# Editing a nanobody against a Hymenobacter DUF2493 protein

A glutamine sits among leucines and a valine on a helical face of the target, a DUF2493 domain-containing protein from Hymenobacter. Its amide can both donate and accept hydrogen bonds, offering a polar foothold in greasy surroundings.

Target sequence: MKLAVIGSRQAATEAHYQQLARELDALAAARPITLIISGGAVGPDTHCVRYAKARGIPIQIHHPDYQSHGRAAPLVRNQLIINEAEACFALWDGVSKGTGHALRLARKRGLHLIIVVPLP

Starting nanobody (VHH): QWQLVESGGGLVQAGGSLRLSCTASGFISDILIMGWYRQTAGNEREWVALINSIDETFYADSVKGRFTISRDNAKNTVYLQMNSLKPEDTAVYYCTALIRRGGRGSHGQYWGQGTPVTVSS

This is the structural model for those sequences.
Amino acid sequence: MKLAVIGSRQAATEAHYQQLARELDALAAARPITLIISGGAVGPDTHCVRYAKARGIPIQIHHPDYQSHGRAAPLVRNQLIINEAEACFALWDGVSKGTGHALRLARKRGLHLIIVVPLP
Amino acid sequence: QWQLVESGGGLVQAGGSLRLSCTASGFISDILIMGWYRQTAGNEREWVALINSIDETFYADSVKGRFTISRDNAKNTVYLQMNSLKPEDTAVYYCTALIRRGGRGSHGQYWGQGTPVTVSS
Repeated sequence: MKLAVIGSRQAATEAHYQQLARELDALAAARPITLIISGGAVGPDTHCVRYAKARGIPIQIHHPDYQSHGRAAPLVRNQLIINEAEACFALWDGVSKGTGHALRLARKRGLHLIIVVPLP
Repeated sequence: QWQLVESGGGLVQAGGSLRLSCTASGFISDILIMGWYRQTAGNEREWVALINSIDETFYADSVKGRFTISRDNAKNTVYLQMNSLKPEDTAVYYCTALIRRGGRGSHGQYWGQGTPVTVSS
């Protein structure tokens, strides 16, 4: 499955990486991950790049294009991520607006699998 | 072949209103985002308003509360209602669309030709 990985910028520690890796390993055991889609931000977006390399999973990164879109760049980037994904995984504090926006897109698109793991 | 056609620009006095329209023509099953940007002489294009595939709307701070973006999906048309216009709103207004191409995760960003708006004091 093509998996979008999103989450709060605060989820940037080694412990958060290990948590994310455990969750993605469990998910992959049930449904093979064929592509990881990242937004390139700090936190889970970066952690999933490391995870993908460690597991030999292809990765696609959509960086915000501030030159083309100015302050709207993260909104456009999130649309690109969710439009390519079949499933979405979020490591989320429940507050960060960028992750909340991407989750709303995922739900309205009707992705078949949306996993939200709260931060402690 | 994708074509964006803007209309509705013109000359208006400060405090007045205009409604811009932009129609996407061609085969258009996969429009992800439509929006409006504007450009003044000597400056880069700046974002004005955006509407996404789930009809969420977003606005630049400079136009919030005065401008409203809306969409008619049956006509592949986006509108920008501009109220309480100021001389600082004088610009060429460009329609944009983000379109998913080919179903393989590729996408394209497309721009209209622009429609001039002049707000006189």

Numbering runs sequentially along each chain and follows no antibody scheme. Every structure here is predicted, and every outcome is inferred from those predictions rather than measured.

The glutamine is target Gln79. At the start, binder Leu32 and Ile33 in CDR1 rest against it, and Ser53 in CDR2 hydrogen-bonds to it. Elsewhere, CDR2 covers target Ala72, Leu75, Arg104, Leu105 and Lys108, CDR3 reaches target Leu80 and Asn83, and the framework lies around target His69 and Arg71. Each design is made from the best one so far, called the parent.

## Design 1: H107S

The CDR3 edit H107S is expected to hurt. Binder His107 lies against target Leu80, which the shorter serine only grazes, and binder Leu32 loses its packing with target Gln79. Leaving the leucine less covered may explain the cost.

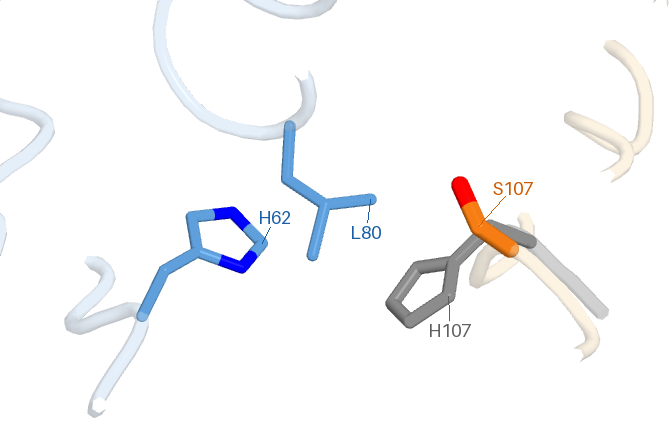
H107S near target His62 and Leu80, with the old side chain gray, the new one orange and target residues blue. Each close-up shows one of several predicted models, with close polar atoms joined by dashes; the discussion ignores those that don't recur across predictions.

## Design 2: S53N, F58V, H107N, Q109K

With S53N and F58V in CDR2 and H107N and Q109K in CDR3, predicted affinity falls. Binder Asn53 keeps the hydrogen bond to target Gln79, Val58 touches target Ala72 as well as Leu75, and Asn107 trades target Leu80 for a hydrogen bond to Asn83. Target His69 loses its bond with binder Gln109 and its packing with binder Tyr37. These losses may matter, but no single edit can be blamed.

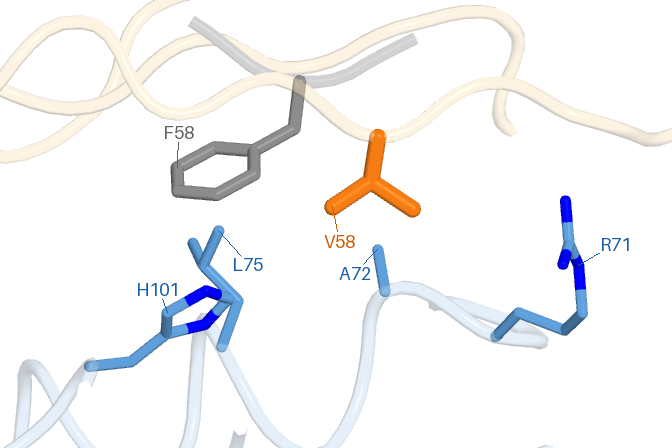
F58V with target Arg71, Ala72, Leu75 and His101.

## Design 3: L98F

The predicted effect of L98F, in CDR3, is strongly negative. Binder Leu98 sits against target Leu80, whereas the phenylalanine version cannot be placed reliably on the target. The rigid ring may be too bulky here.

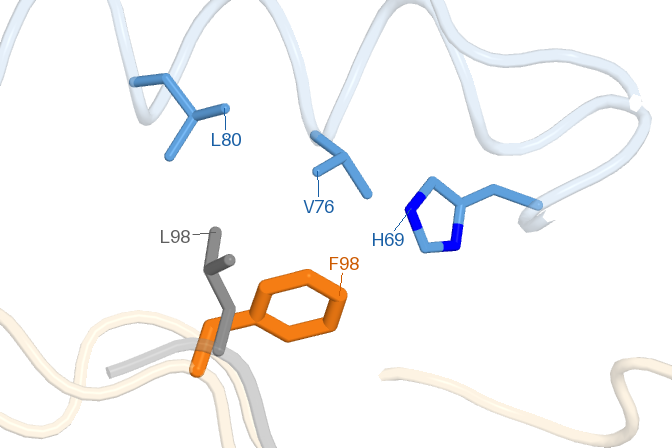
L98F beside target His69, Val76 and Leu80.

## Design 4: F58L

F58L, in CDR2, is expected to hurt badly. The ring of binder Phe58 leans on target Leu75. Leucine is also hydrophobic, though branched rather than flat, yet it yields no trustworthy complex whose contacts could explain the loss.

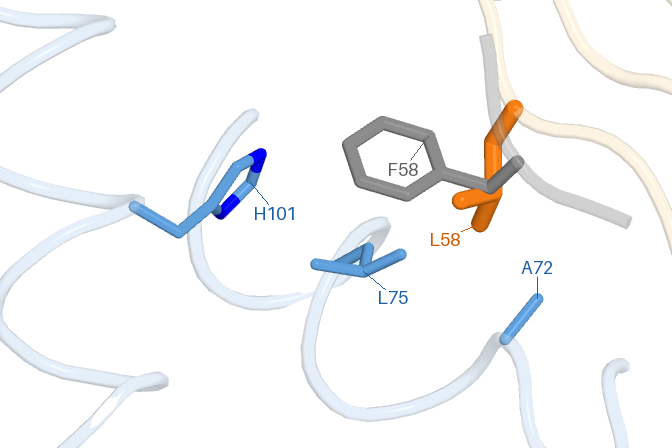
F58L with target Ala72, Leu75 and His101.

## Design 5: S53G

Predicted affinity falls with S53G in CDR2. Glycine lacks the hydroxyl with which serine can bond to target Gln79, and it makes the loop more flexible. Either could contribute, though the modelled placement is too uncertain to tell.

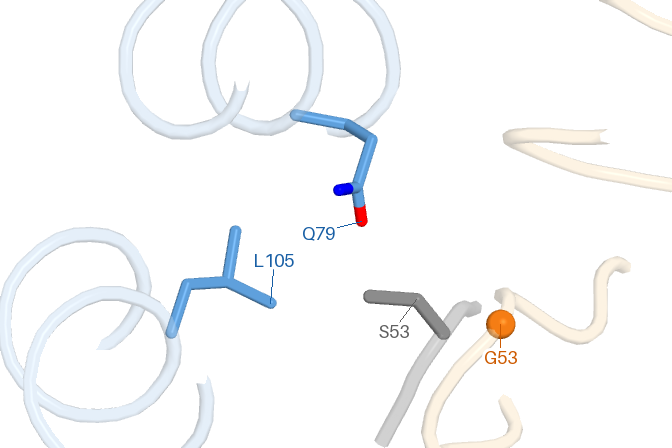
S53G near target Gln79 and Leu105.

## Design 6: I33H, L50T, G105H, H107S

Combining I33H in CDR1, L50T in CDR2, and G105H and H107S in CDR3 makes predicted affinity fall sharply. In the parent, binder Ile33 covers target Val76 and Gln79, Leu50 covers target Ala72 and Leu75, His107 meets target Leu80, and Gly105 skims target Glu84. No dependable arrangement emerges afterward. More polar side chains plausibly suit this largely greasy patch poorly, but their effects cannot be separated. The starting nanobody is still the parent.

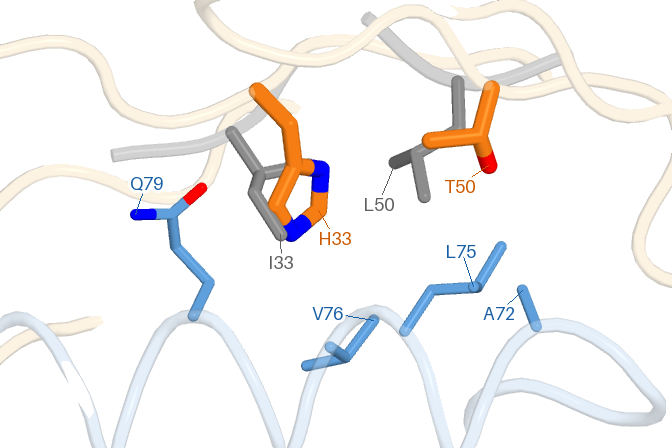
I33H and L50T with target Ala72, Leu75, Val76 and Gln79.

## Design 7: N52D

The CDR2 edit N52D is expected to help. Binder Asn52 only brushes target Gln79, His101 and Leu105, while aspartate hydrogen-bonds to His101 and settles against Leu105. A carboxylate is a strong acceptor, which may outweigh the bond lost between binder Gln109 and target His69. This design becomes the parent.

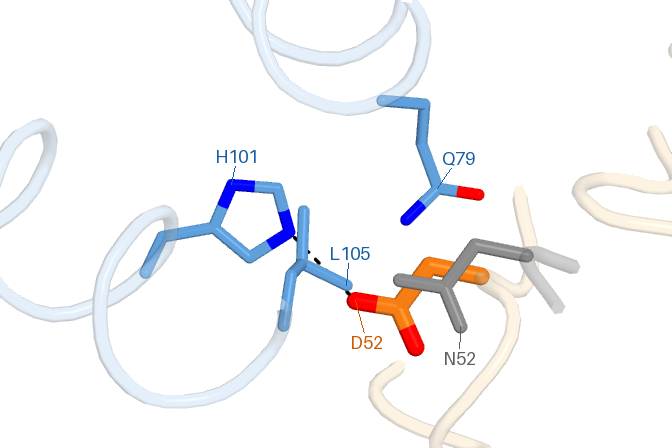
N52D among target Gln79, His101 and Leu105.

## Design 8: F58A

With F58A in CDR2, predicted affinity rises. The parent's Phe58 contacts target Leu75 and His101, whereas alanine meets target Ala72. Hydrogen bonds appear from the binder's Leu32 backbone to target Gln79 and from binder Tyr37 to the target's Ser68 backbone, while some packing at target His69 and Leu80 disappears.

Removing the ring may let the nanobody settle differently. Smaller is not automatically better, since leucine fares poorly here, albeit in a parent without Asp52. Ala58 is carried forward.

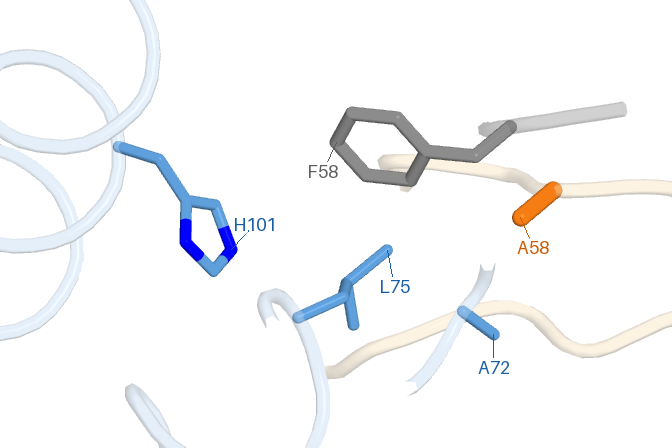
F58A beside target Ala72, Leu75 and His101.

## Design 9: Q109T

The predicted effect of Q109T, in CDR3, is neutral. Binder Gln109 by now hardly reaches target His69, so little seems lost when threonine makes no lasting contact. The parent stays.

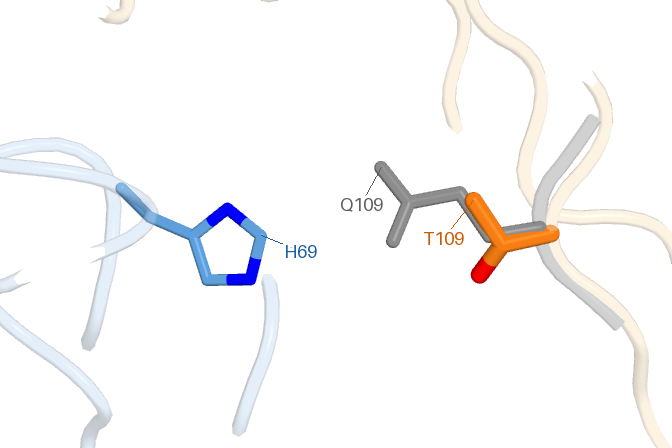
Q109T near target His69.

## Design 10: R101L

R101L, in CDR3, leaves predicted affinity about level. Neither arginine nor leucine engages the target, which probably explains why losing the charge matters little. The edit is not kept.

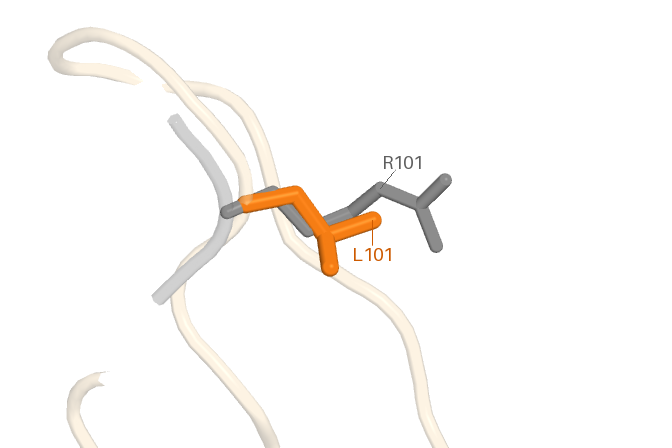
R101L, with no target residue close enough to draw.

## Design 11: S53N

On its own, S53N in CDR2 has a positive predicted effect. Serine and asparagine both hydrogen-bond to target Gln79, so the contacts do not explain the gain, though the longer amide might offer better geometry. The edit also appears in design 2, a reminder that a group's outcome need not apply to each member. Asn53 joins the parent.

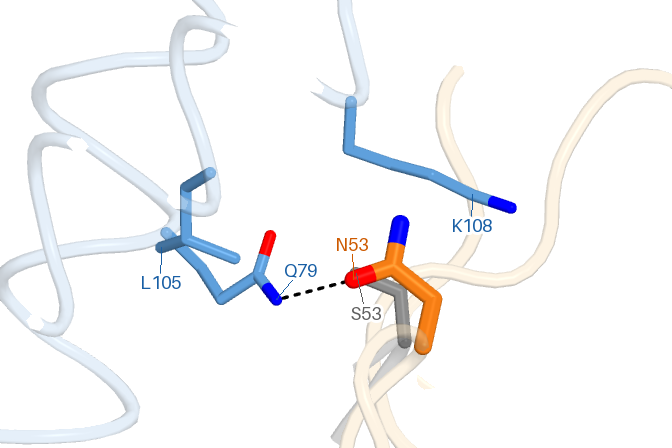
S53N with target Gln79, Leu105 and Lys108.

## Design 12: H107S

In this parent, the CDR3 edit H107S is expected to make little difference. Histidine's packing against target Leu80 gives way to glancing contact with Leu80 and Asn83. Much the same loss accompanies the setback in design 1, so the revised interface may depend on it less. Binder His107 stays.

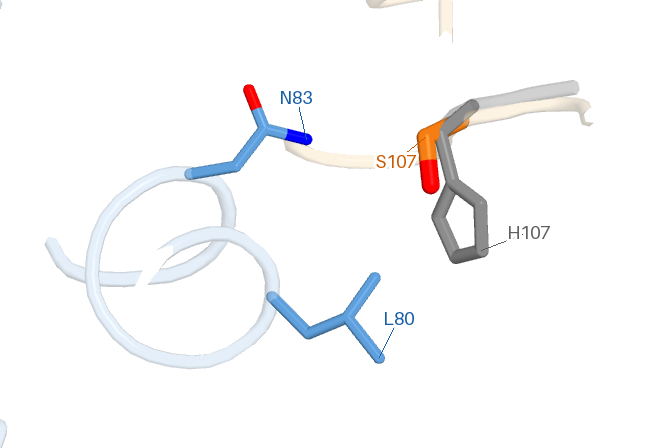
H107S beside target Leu80 and Asn83.

## Design 13: D52N

The CDR2 reversion D52N makes predicted affinity fall steeply. In the parent, binder Asp52 touches target Leu75 and bonds to both Gln79 and His101. Asparagine keeps all but the His101 bond. Binder Glu56 picks up that histidine, but the bond from the binder's Leu32 backbone to target Gln79 goes, as does some CDR2 packing. The two side chains are nearly the same shape, which points to the carboxylate as the useful feature. Asp52 is retained.

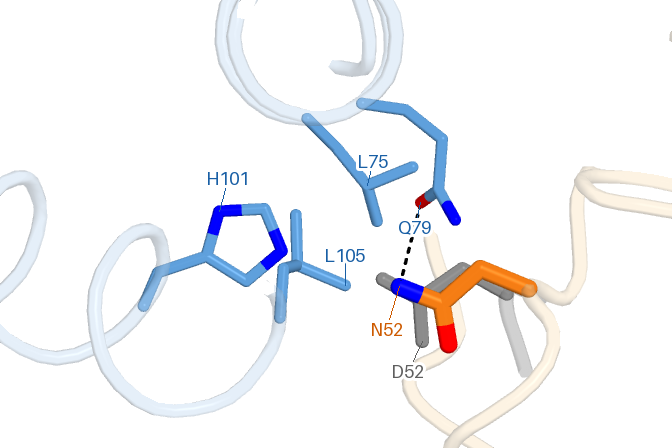
D52N among target Leu75, Gln79, His101 and Leu105.

## Design 14: L32S, E56Y, R104F, S106L

Together, L32S in CDR1, E56Y in CDR2, and R104F and S106L in CDR3 are expected to hurt greatly. Binder Tyr56 rests on target Leu75 but cannot replace glutamate's salt bridge to target Arg104. Binder Leu106 loses a backbone bond to target Asn83, although binder Ser32 gains a hydrogen bond there. Binder Phe104 gives up faint contact with target Lys2 and Glu86. The salt bridge is a reasonable suspect, but is not tested alone. None of these edits is kept.

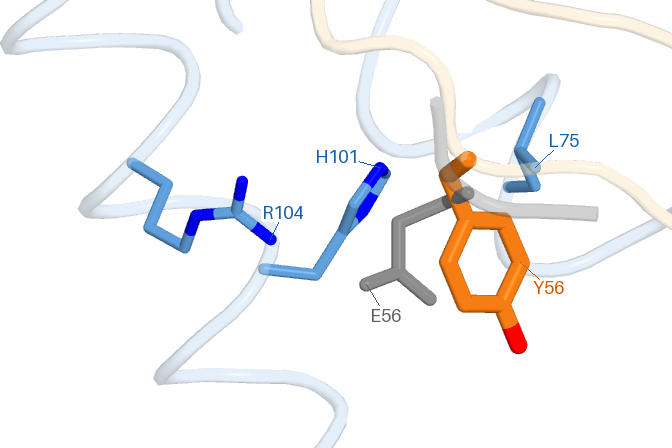
E56Y with target Leu75, His101 and Arg104.

## Design 15: N53S, A58Y, I99V, R101L

For N53S and A58Y in CDR2 plus I99V and R101L in CDR3, the predicted effect is strongly negative. Binder Ser53 still bonds to target Gln79, and both CDR3 positions stay off the interface. Binder Tyr58 puts a ring back against target Leu75 and His101, and the hydrogen bonds gained in design 8 vanish. This fits the idea that a ring alters how the nanobody sits, though losing Asn53 may also contribute. The parent is unchanged.

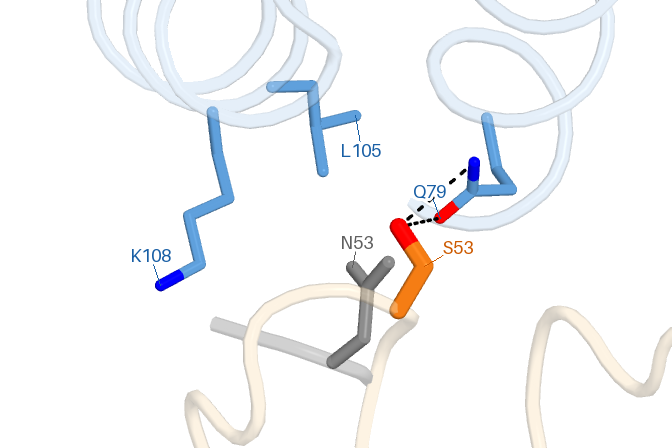
N53S near target Gln79, Leu105 and Lys108.

## Design 16: I99V

Predicted affinity holds steady with I99V alone. This CDR3 position has no persistent target contact with either side chain, making it an unlikely cause of the previous result. Binder Ile99 remains.

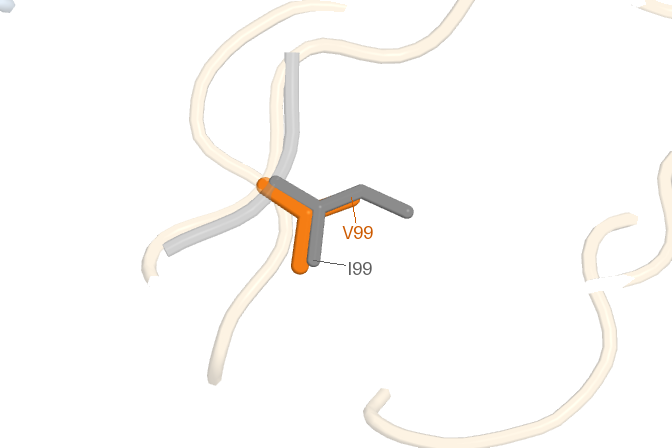
I99V, with no target residue near enough to show.

## Design 17: D30E, T57I, R101L, R104W

With D30E in CDR1, T57I in CDR2, and R101L and R104W in CDR3, predicted affinity rises. Where binder Arg104 only skims target Lys2 and Glu86, tryptophan spreads over target Glu84, Ala85, Glu86 and Arg109 and hydrogen-bonds to the Glu84 backbone. Binder Glu30 just reaches target Lys108, Ile57 grazes target Leu75 as threonine does, and Leu101 stays clear. The broad indole, with its NH donor, is the likeliest contributor, but no design isolates it. All four edits are kept.

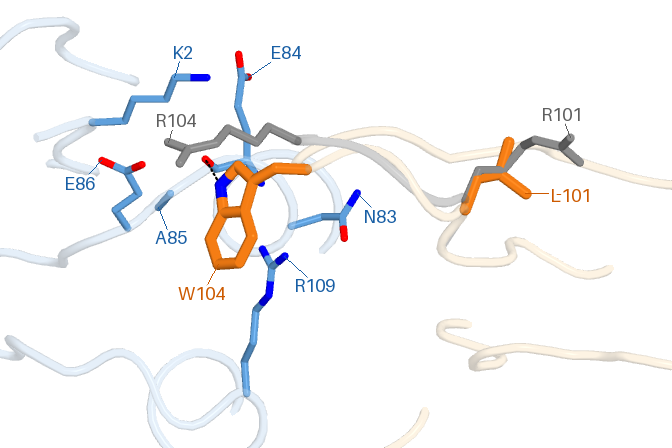
R104W and R101L with target Lys2, Asn83, Glu84, Ala85, Glu86 and Arg109.

## What this target wants

Design 17 is the best overall, with predicted binding far better than the start. It carries D30E, N52D, S53N, T57I, F58A, R101L and R104W.

Final sequence: QWQLVESGGGLVQAGGSLRLSCTASGFISEILIMGWYRQTAGNEREWVALIDNIDEIAYADSVKGRFTISRDNAKNTVYLQMNSLKPEDTAVYYCTALIRLGGWGSHGQYWGQGTPVTVSS

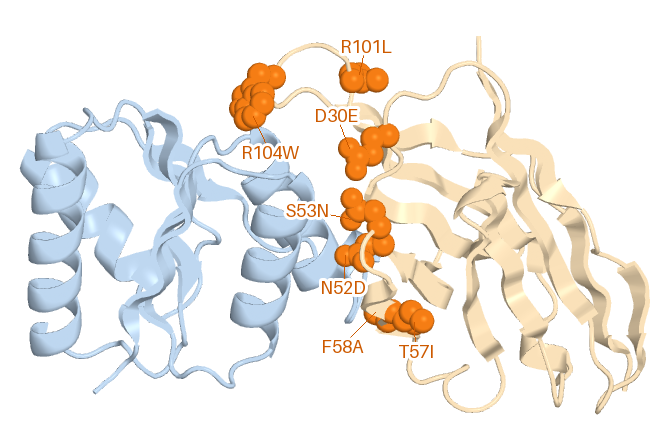
The final complex, with the target pale blue, the binder pale orange and side chains that differ from the start as orange spheres.

The predictions most clearly favor three CDR2 features: aspartate at 52 to bond with target Gln79 and His101, asparagine at 53 to bond with Gln79, and alanine at 58 against target Ala72. On weaker evidence from grouped edits, they favor hydrophobic binder residues at 33 and 50 over target Ala72, Leu75 and Val76, glutamate at 56 opposite target Arg104, and tryptophan at binder position 104 beside target Glu84.

In the binder, the predictions argue against a neutral amide at 52, glycine at 53, leucine or an aromatic ring at 58, and phenylalanine at 98. Binder positions 99, 101 and 109 tolerate the single edits tried, while the value of His107 depends on the rest of the interface.